# Reading an antibody interface with a sulfur carrier protein

A phenylalanine sits just ahead of the glycine pair that ends our target, the molybdopterin synthase sulfur carrier subunit from Actinomycetes. The binder is an antibody Fv.

Target sequence: MQVIRVHYWAAARSAAGVAEEDVDVPGPVTLADLRADLVRRHPESDRLADVIKVCSVVIGDRPVSSSDPGSVLVEPGDTVEFLPPFAGG

Starting design: VH: QVQLVQSGAEVKKPGSSVKVSCKASGYNFTRHEMSWVRQAPGQGLEYLGIILARFSMTNYNEKFKGRVTITADKSTSTAYMELSSLRSEDTAVYYCARHPDEYETDDYGIDVWGQGTMVTVSS VL: DVVMTQSPLSLPVTLGQPASISCRSSQSLVDDNGDNYLYWFQQRPGQSPRRLIYKASNLDSGVPDRFSGSGSGTDFTLKISRVEAEDVGVYYCMQSFQVPLTFGQGTKLEIK

Computed backbone of the complex, before any changes:
Amino acid sequence: MQVIRVHYWAAARSAAGVAEEDVDVPGPVTLADLRADLVRRHPESDRLADVIKVCSVVIGDRPVSSSDPGSVLVEPGDTVEFLPPFAGG
Amino acid sequence: QVQLVQSGAEVKKPGSSVKVSCKASGYNFTRHEMSWVRQAPGQGLEYLGIILARFSMTNYNEKFKGRVTITADKSTSTAYMELSSLRSEDTAVYYCARHPDEYETDDYGIDVWGQGTMVTVSS
Amino acid sequence: DVVMTQSPLSLPVTLGQPASISCRSSQSLVDDNGDNYLYWFQQRPGQSPRRLIYKASNLDSGVPDRFSGSGSGTDFTLKISRVEAEDVGVYYCMQSFQVPLTFGQGTKLEIK
Repeated sequence: MQVIRVHYWAAARSAAGVAEEDVDVPGPVTLADLRADLVRRHPESDRLADVIKVCSVVIGDRPVSSSDPGSVLVEPGDTVEFLPPFAGG
Repeated sequence: QVQLVQSGAEVKKPGSSVKVSCKASGYNFTRHEMSWVRQAPGQGLEYLGIILARFSMTNYNEKFKGRVTITADKSTSTAYMELSSLRSEDTAVYYCARHPDEYETDDYGIDVWGQGTMVTVSS
Repeated sequence: DVVMTQSPLSLPVTLGQPASISCRSSQSLVDDNGDNYLYWFQQRPGQSPRRLIYKASNLDSGVPDRFSGSGSGTDFTLKISRVEAEDVGVYYCMQSFQVPLTFGQGTKLEIK
């Protein structure tokens, strides 16, 4: 089974309601598609879409520097970290 | 038990730089943000910046116009704050201040403070 | 930047009597979940600050229950139900709703 592990930090954790989750994928996905899927998985959250949008993202140990999440590929076996700005709002 | 132990007092001349260290122990250094806050004699508290050591991610108070640099050494669990182009107005006690576990909580406030480092800037 | 305004700045209190400190923010500190990113610290003479209250109303571990926090949005209050001699010091509110983190001016509590 091909899996991407997602870690939510700080406000992202509060918005998601969980610290982490595994996402089953058929193969590589874009960061944009992963974000959309994560939001769909948490329909109870009014905030997750907005919080994720402003997060810094780290894949494995590599910070994502691209401003286009549609150009960023996430592979099965990767861990994706969502790190919001250093504040709650 | 959690401790933040800062380097000793410093006396500096205007125009020089100071680098204050903060050695952390008793917790997972890479899971907690560390802020730097200063307090001029008889005055209130002022935020300088913050670091998440795991990824070397920082934010700085723009009031200091790039004079502040915050770094961390994960291997020694030590955070550093460097303030350059010192002025007499920079005379203050400088605190490192830990934030709660980034992974386990949505609490964004300071929960542990270092003992403070007095920096005196005088000609 | 969020401006934090404390009142009063000086608070003389008789031992055993209540004390109340106000903190107002220039903008709302509450998120969509109802959490208020407002914190209270105590700084005893010659010491580092110590956290008393987190997220407006939650008492930090080891803090006496005579301390309480209340308020939401832009108006917050720290209360001490019965002031003791050890409560002398300066009290600060702080917001972490947005960076830069900002503090109130401080309220100096003294025993009269």

All structures and binding outcomes here are computed estimates, and none has been measured. Numbering runs sequentially along each chain, and antibody residues are marked heavy or light.

## Heavy R31Y and Y103H

The starting design has no reliable pose, so the original contacts of these CDR-H1 and CDR-H3 residues are unknown. Is this variant a stronger or weaker binder?

Prediction: Neither; it binds about equally. Heavy H103 rests against target W9, while heavy Y31 finds no lasting partner. The starting design stays.

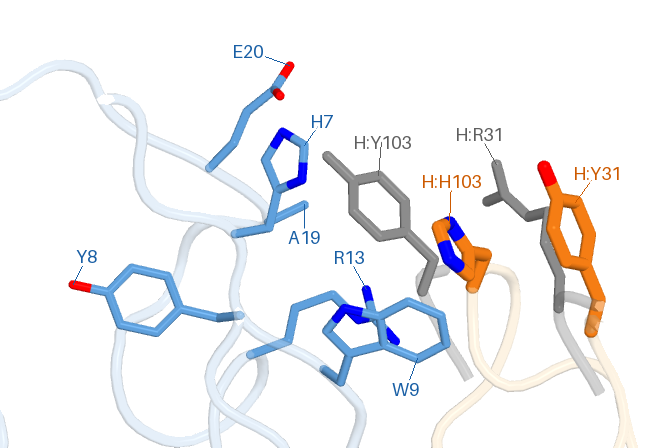
Heavy Y103H and R31Y, with old side chains gray, new ones orange, and target residues including W9 and E20 blue. The close-ups each come from a single predicted structure, whose polar contacts are dashed; a bond that most other predictions lack is treated as absent in the text.

## Heavy Y103L

Does replacing this CDR-H3 ring with an aliphatic leucine improve complementarity?

Prediction: No, binding is essentially unchanged. The pose remains uncertain, and tyrosine stays.

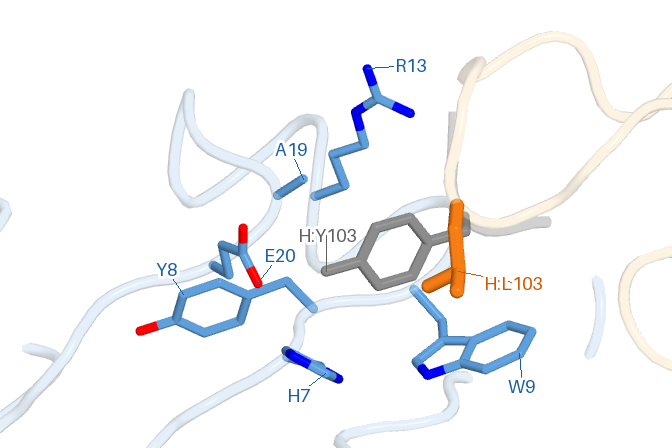
Heavy Y103L with target H7, W9 and E20.

## Heavy R54Y

This mutation trades a positive charge in CDR-H2 for a ring. How does the variant compare with the starting design?

Prediction: It binds more weakly and is dropped. Neither has a dependable pose, so contacts cannot explain why.

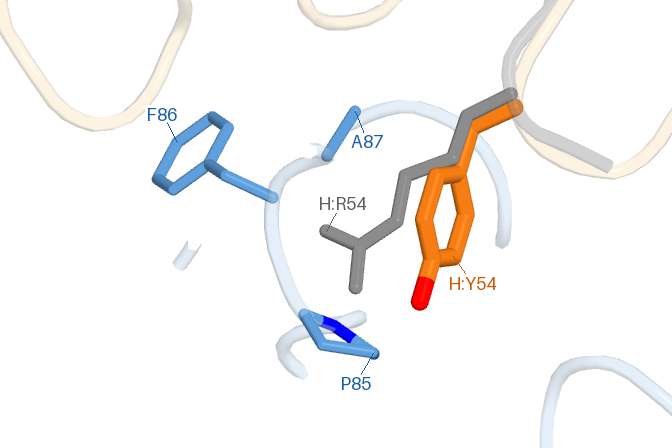
Heavy R54Y near target P85, F86 and A87, with the old binder laid onto the new pose.

## Heavy E102Q

A CDR-H3 glutamate with unknown contacts becomes a neutral amide. Is the variant stronger or weaker?

Prediction: A stronger binder, and now the best design so far. Heavy Q102 lies against target W9 and forms a backbone-to-backbone hydrogen bond with target A10. Losing the charge may let the loop settle on this nonpolar patch.

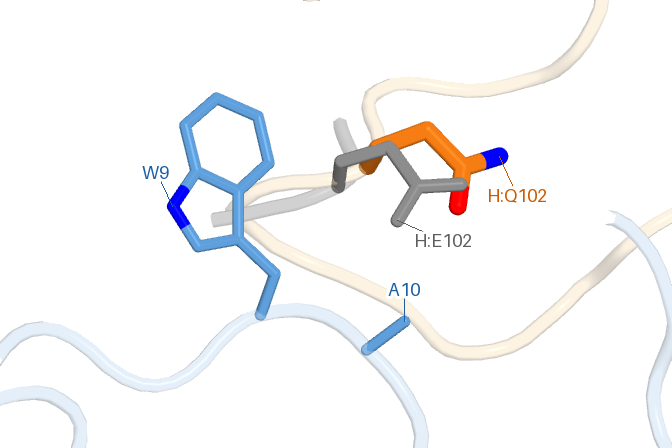
Heavy E102Q with target W9 and A10.

## Light Y37Q and V99T

Light Y37 in CDR-L1 touches target G88, and light V99 in CDR-L3 touches target F86. Do more polar replacements improve the fit?

Prediction: No, binding is about the same. Both contacts persist. Heavy L52 gains target F86 as heavy Y108 loses it, and heavy D106 releases target A10 and S14. Neither mutation is kept.

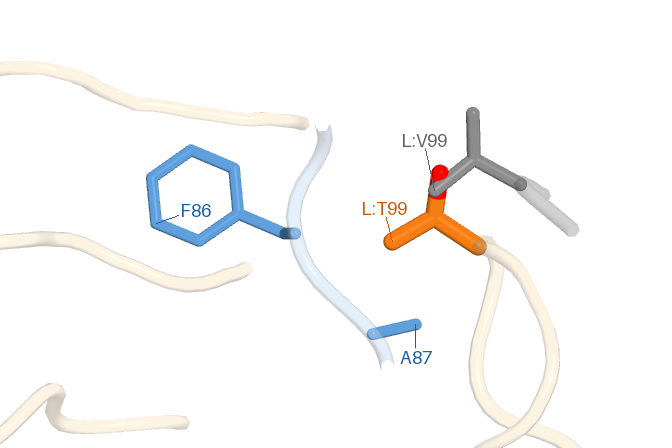
Light V99T with target F86 and A87.

## Light F97Y

Light F97 in CDR-L3 holds target G89 through packing and a backbone hydrogen bond. How does the variant bind with an added hydroxyl?

Prediction: Much as the best design so far does, so phenylalanine stays. Both interactions survive, probably because neither needs the ring's tip, although heavy M57 leaves target S56.

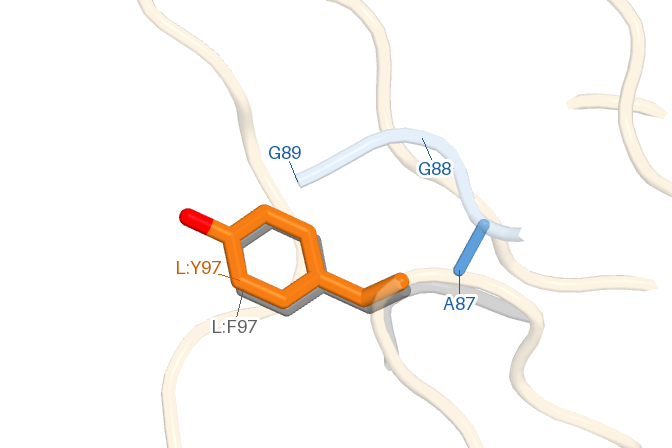
Light F97Y with target A87, G88 and G89.

## Heavy R54L and light D31E

Heavy R54 touches target W9 and forms a salt bridge with target E81. Light D31 in CDR-L1 grazes target G88. Is this variant stronger or weaker?

Prediction: Neither, and it is set aside. Heavy L54 keeps target W9, and light E31 brushes target R47, G88 and G89. Contacts with target S14 and S56 lapse. The salt bridge seems dispensable here, unless the mutations offset each other.

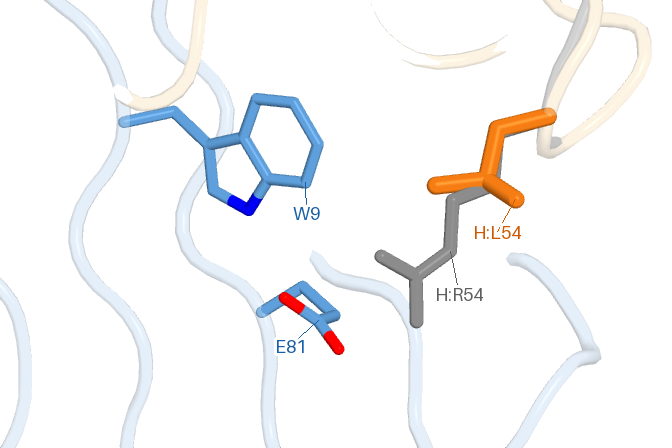
Heavy R54L with target W9 and E81.

## Heavy M57S and Y108M

Heavy M57 in CDR-H2 meets target S56 and L83. Heavy Y108 in CDR-H3 contacts target A10 and F86 through G88, and hydrogen-bonds to the target A11 backbone. Do these replacements improve complementarity?

Prediction: No, binding worsens, and the variant is dropped. Its pose becomes uncertain. Lost packing is a plausible cause, but neither mutation can be singled out.

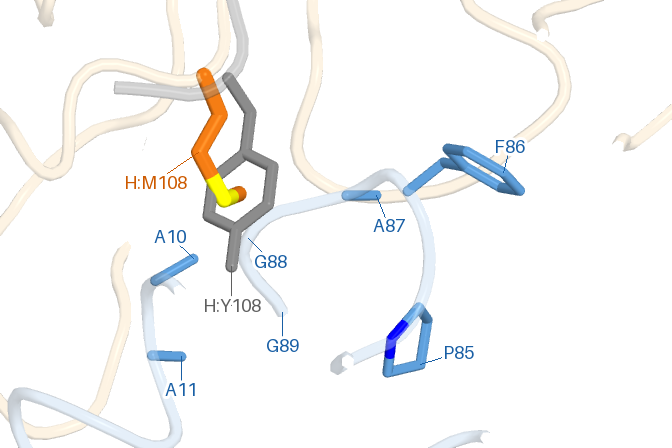
Heavy Y108M near target A10, A11 and F86, with the variant laid onto the earlier design's pose.

## Heavy M34I

Heavy M34 in CDR-H1 makes no consistent target contact. How does the variant bind with isoleucine there?

Prediction: About as before, so methionine stays. Isoleucine also finds no partner. Heavy D106 loses target S14 and heavy Y108 loses target A10, apparently at little cost.

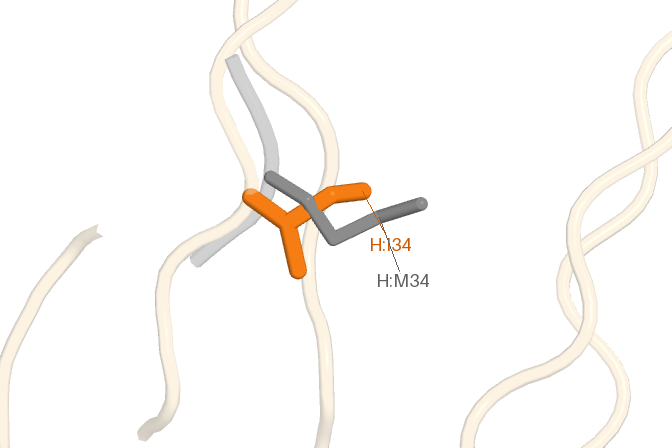
Heavy M34I, with no target residue close enough to draw.

## Heavy Y103R

Heavy Y103 lies against target H7 and W9, and its backbone hydrogen-bonds to target R13. Does arginine make a stronger or weaker binder?

Prediction: A stronger one, which is carried forward. Heavy R103 still contacts both rings and adds a salt bridge with target E20. It likely offers both packing and a complementary charge.

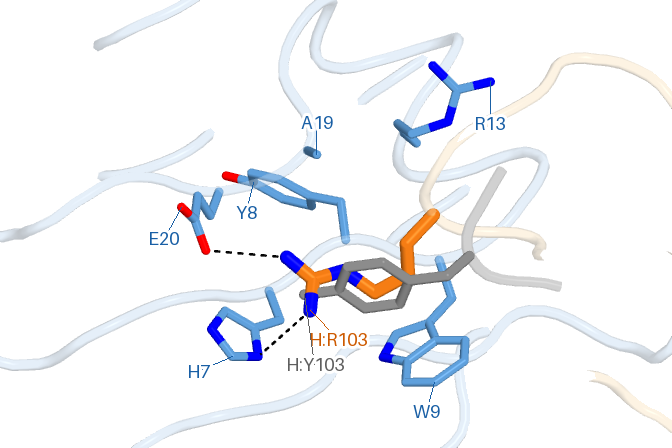
Heavy Y103R with target H7, W9, R13 and E20.

## Light V99E

Light V99 rests on target F86. Does glutamate improve the fit?

Prediction: No, binding holds level, and valine stays. Glutamate keeps the contact, and light N33 gains a hydrogen bond to target S14. Tolerance of both threonine and glutamate suggests a partly exposed position.

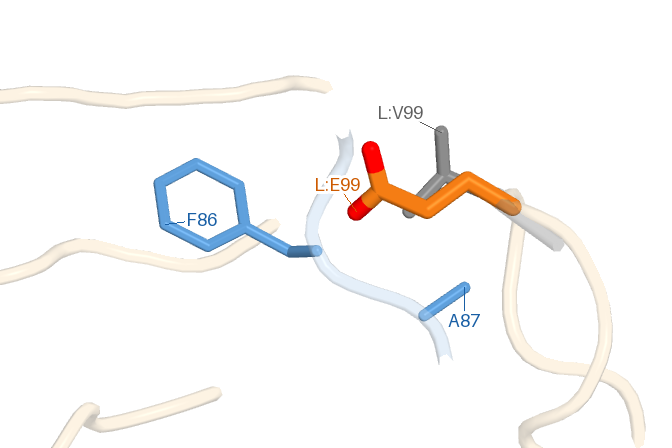
Light V99E with target F86 and A87.

## Light Y37W and L101F

Light Y37 now touches target G88 and hydrogen-bonds to its backbone, while light L101 in CDR-L3 only skims target F86. How does the variant bind with larger side chains?

Prediction: Far more tightly, and both mutations are kept. Light W37 preserves both interactions, and light F101 packs against target F86 and A87. Hydrogen bonds also form from heavy R103 to the target Y8 backbone and from light N33 to target S14. The rings may enclose the tail better, but credit belongs to the pair.

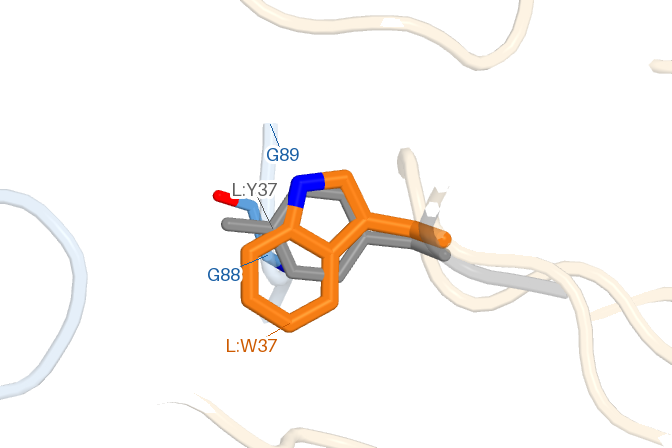
Light Y37W with target G88 and G89.

## Light D31E

Light D31 sits at the fringe of target G88 and G89. Does lengthening it, this time alone, give a stronger or weaker binder?

Prediction: A far weaker one, so aspartate stays. Light E31 gains a salt bridge with target R47. Among other shifts, however, heavy L52 loses target F86, and heavy Q102 trades target A10 and R13 for W9. The bridge may displace the antibody; it was absent when this mutation was tolerated alongside heavy R54L.

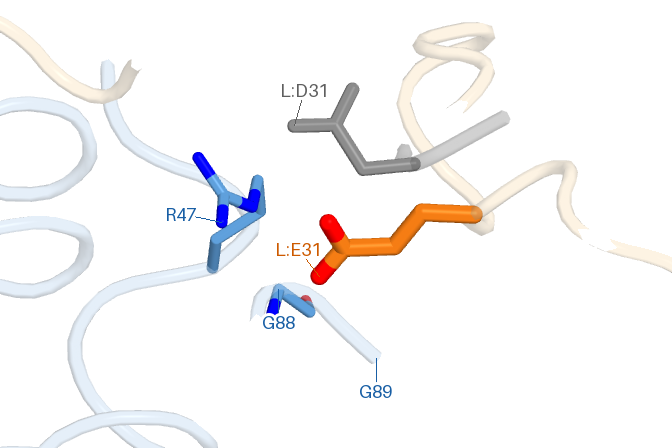
Light D31E with target R47, G88 and G89.

## Heavy R54H and R103I

Heavy R54 now pairs with target D61, while heavy R103 engages target H7, Y8, W9, R13 and E20. Does replacing both arginines improve complementarity?

Prediction: No, binding worsens sharply, and both arginines stay. No reliable pose remains. Losing the salt bridges could explain this, though each mutation's share is unknown.

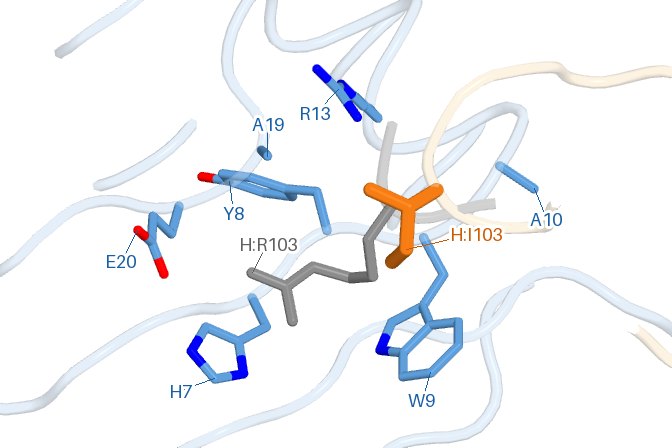
Heavy R103I with target H7, W9 and E20.

## Heavy R103D

Heavy R103 lies along target H7 and W9 and pairs with target E20. How does the variant bind with a short acid there?

Prediction: Much more weakly, and it is dropped. Aspartate keeps only a hydrogen bond to target H7. Salt bridges rearrange elsewhere, and heavy Q102 loses its backbone bond to target A10. Aspartate is probably too short to pack and may repel target E20.

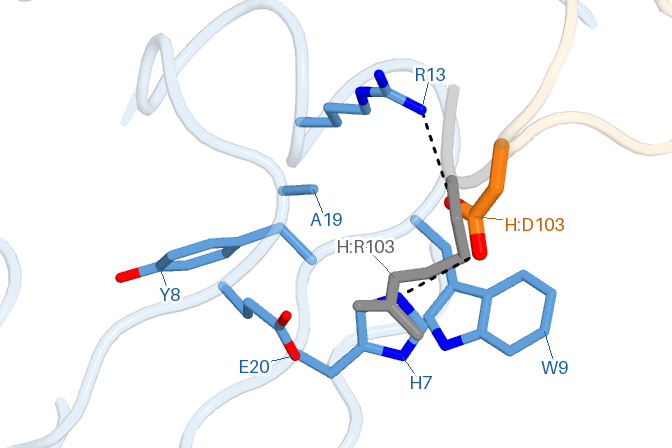
Heavy R103D with target H7, W9 and E20.

## Heavy T105Y

Heavy T105 in CDR-H3 hydrogen-bonds to target R13 through its backbone. Is the tyrosine variant stronger or weaker?

Prediction: Far weaker, so threonine stays. Tyrosine only grazes target A10 and R13. Heavy Q102 and D106 find other contacts but lose their bonds to target R13, suggesting that the bulky ring distorts the loop.

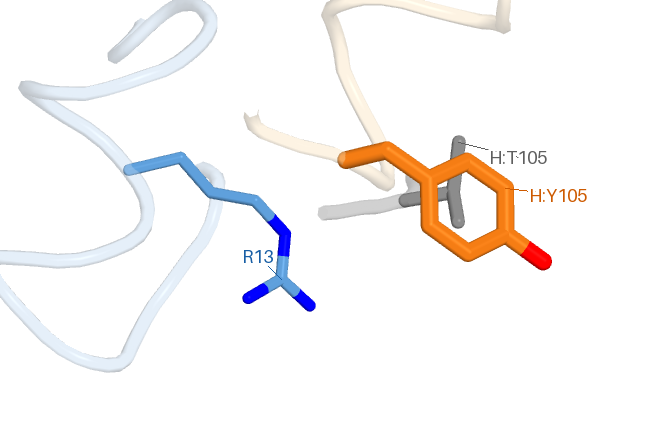
Heavy T105Y with target R13.

## Heavy N59Q

Heavy N59 in CDR-H2 borders target F86. Does a longer amide improve the fit?

Prediction: No, binding is about the same, and asparagine stays. Glutamine makes the same contact, so the extra length seems to add nothing.

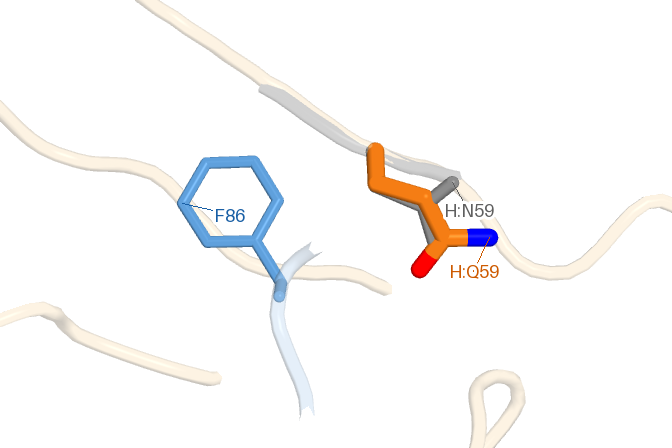
Heavy N59Q with target F86.

## Heavy R103Y

Heavy R103, with its bonds to target H7, Y8 and E20, reverts to the starting tyrosine. How does this variant compare with the best design so far?

Prediction: It binds far more weakly and is dropped. Tyrosine retains target W9 and R13 but loses those other partners. Contacts shift elsewhere too, breaking the salt bridge from heavy D106 to target R13. A ring evidently cannot replace arginine's polar network.

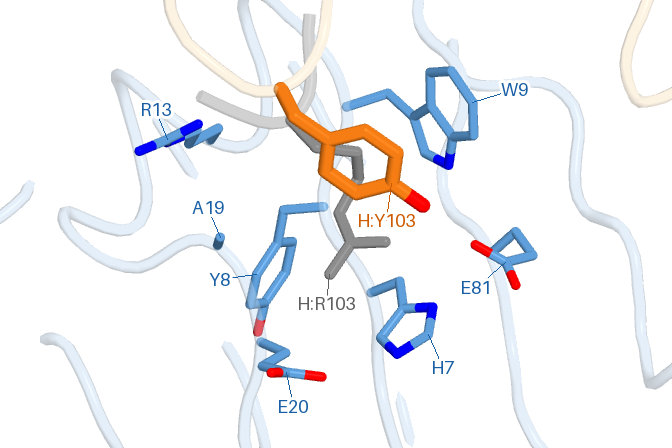
Heavy R103Y with target H7, W9, R13 and E20.

## What this target wants

The best design overall carries heavy E102Q and Y103R with light Y37W and L101F, and is predicted to bind far better than the start.

Final design: VH: QVQLVQSGAEVKKPGSSVKVSCKASGYNFTRHEMSWVRQAPGQGLEYLGIILARFSMTNYNEKFKGRVTITADKSTSTAYMELSSLRSEDTAVYYCARHPDQRETDDYGIDVWGQGTMVTVSS VL: DVVMTQSPLSLPVTLGQPASISCRSSQSLVDDNGDNWLYWFQQRPGQSPRRLIYKASNLDSGVPDRFSGSGSGTDFTLKISRVEAEDVGVYYCMQSFQVPFTFGQGTKLEIK

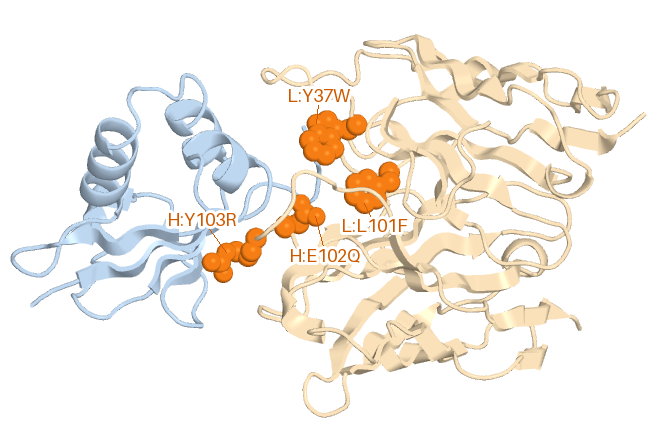
The final complex, with the target pale blue, the binder pale orange and the mutated side chains as orange spheres.

The predictions favor a largely hydrophobic, aromatic cradle for the target's tail. Heavy I50, L52, M57 and Y108 join light F101 around target F86. Light W37 meets target G88, while the backbones of light S96 and F97 bond to the terminal glycines. Nearby, heavy F55 covers target W9, V58 and L83.

In CDR-H3, they favor neutral glutamine at heavy 102, arginine at heavy 103 to span target H7, W9 and E20, and compact threonine at heavy 105, with heavy D106 pairing with target R13.

Light 97, light 99 and heavy 59 tolerate the replacements tried. The predictions argue against an acid or tyrosine at heavy 103, a bulky ring at heavy 105, trimming heavy M57 and Y108 together, and lengthening light D31 in the final interface, even for a new salt bridge.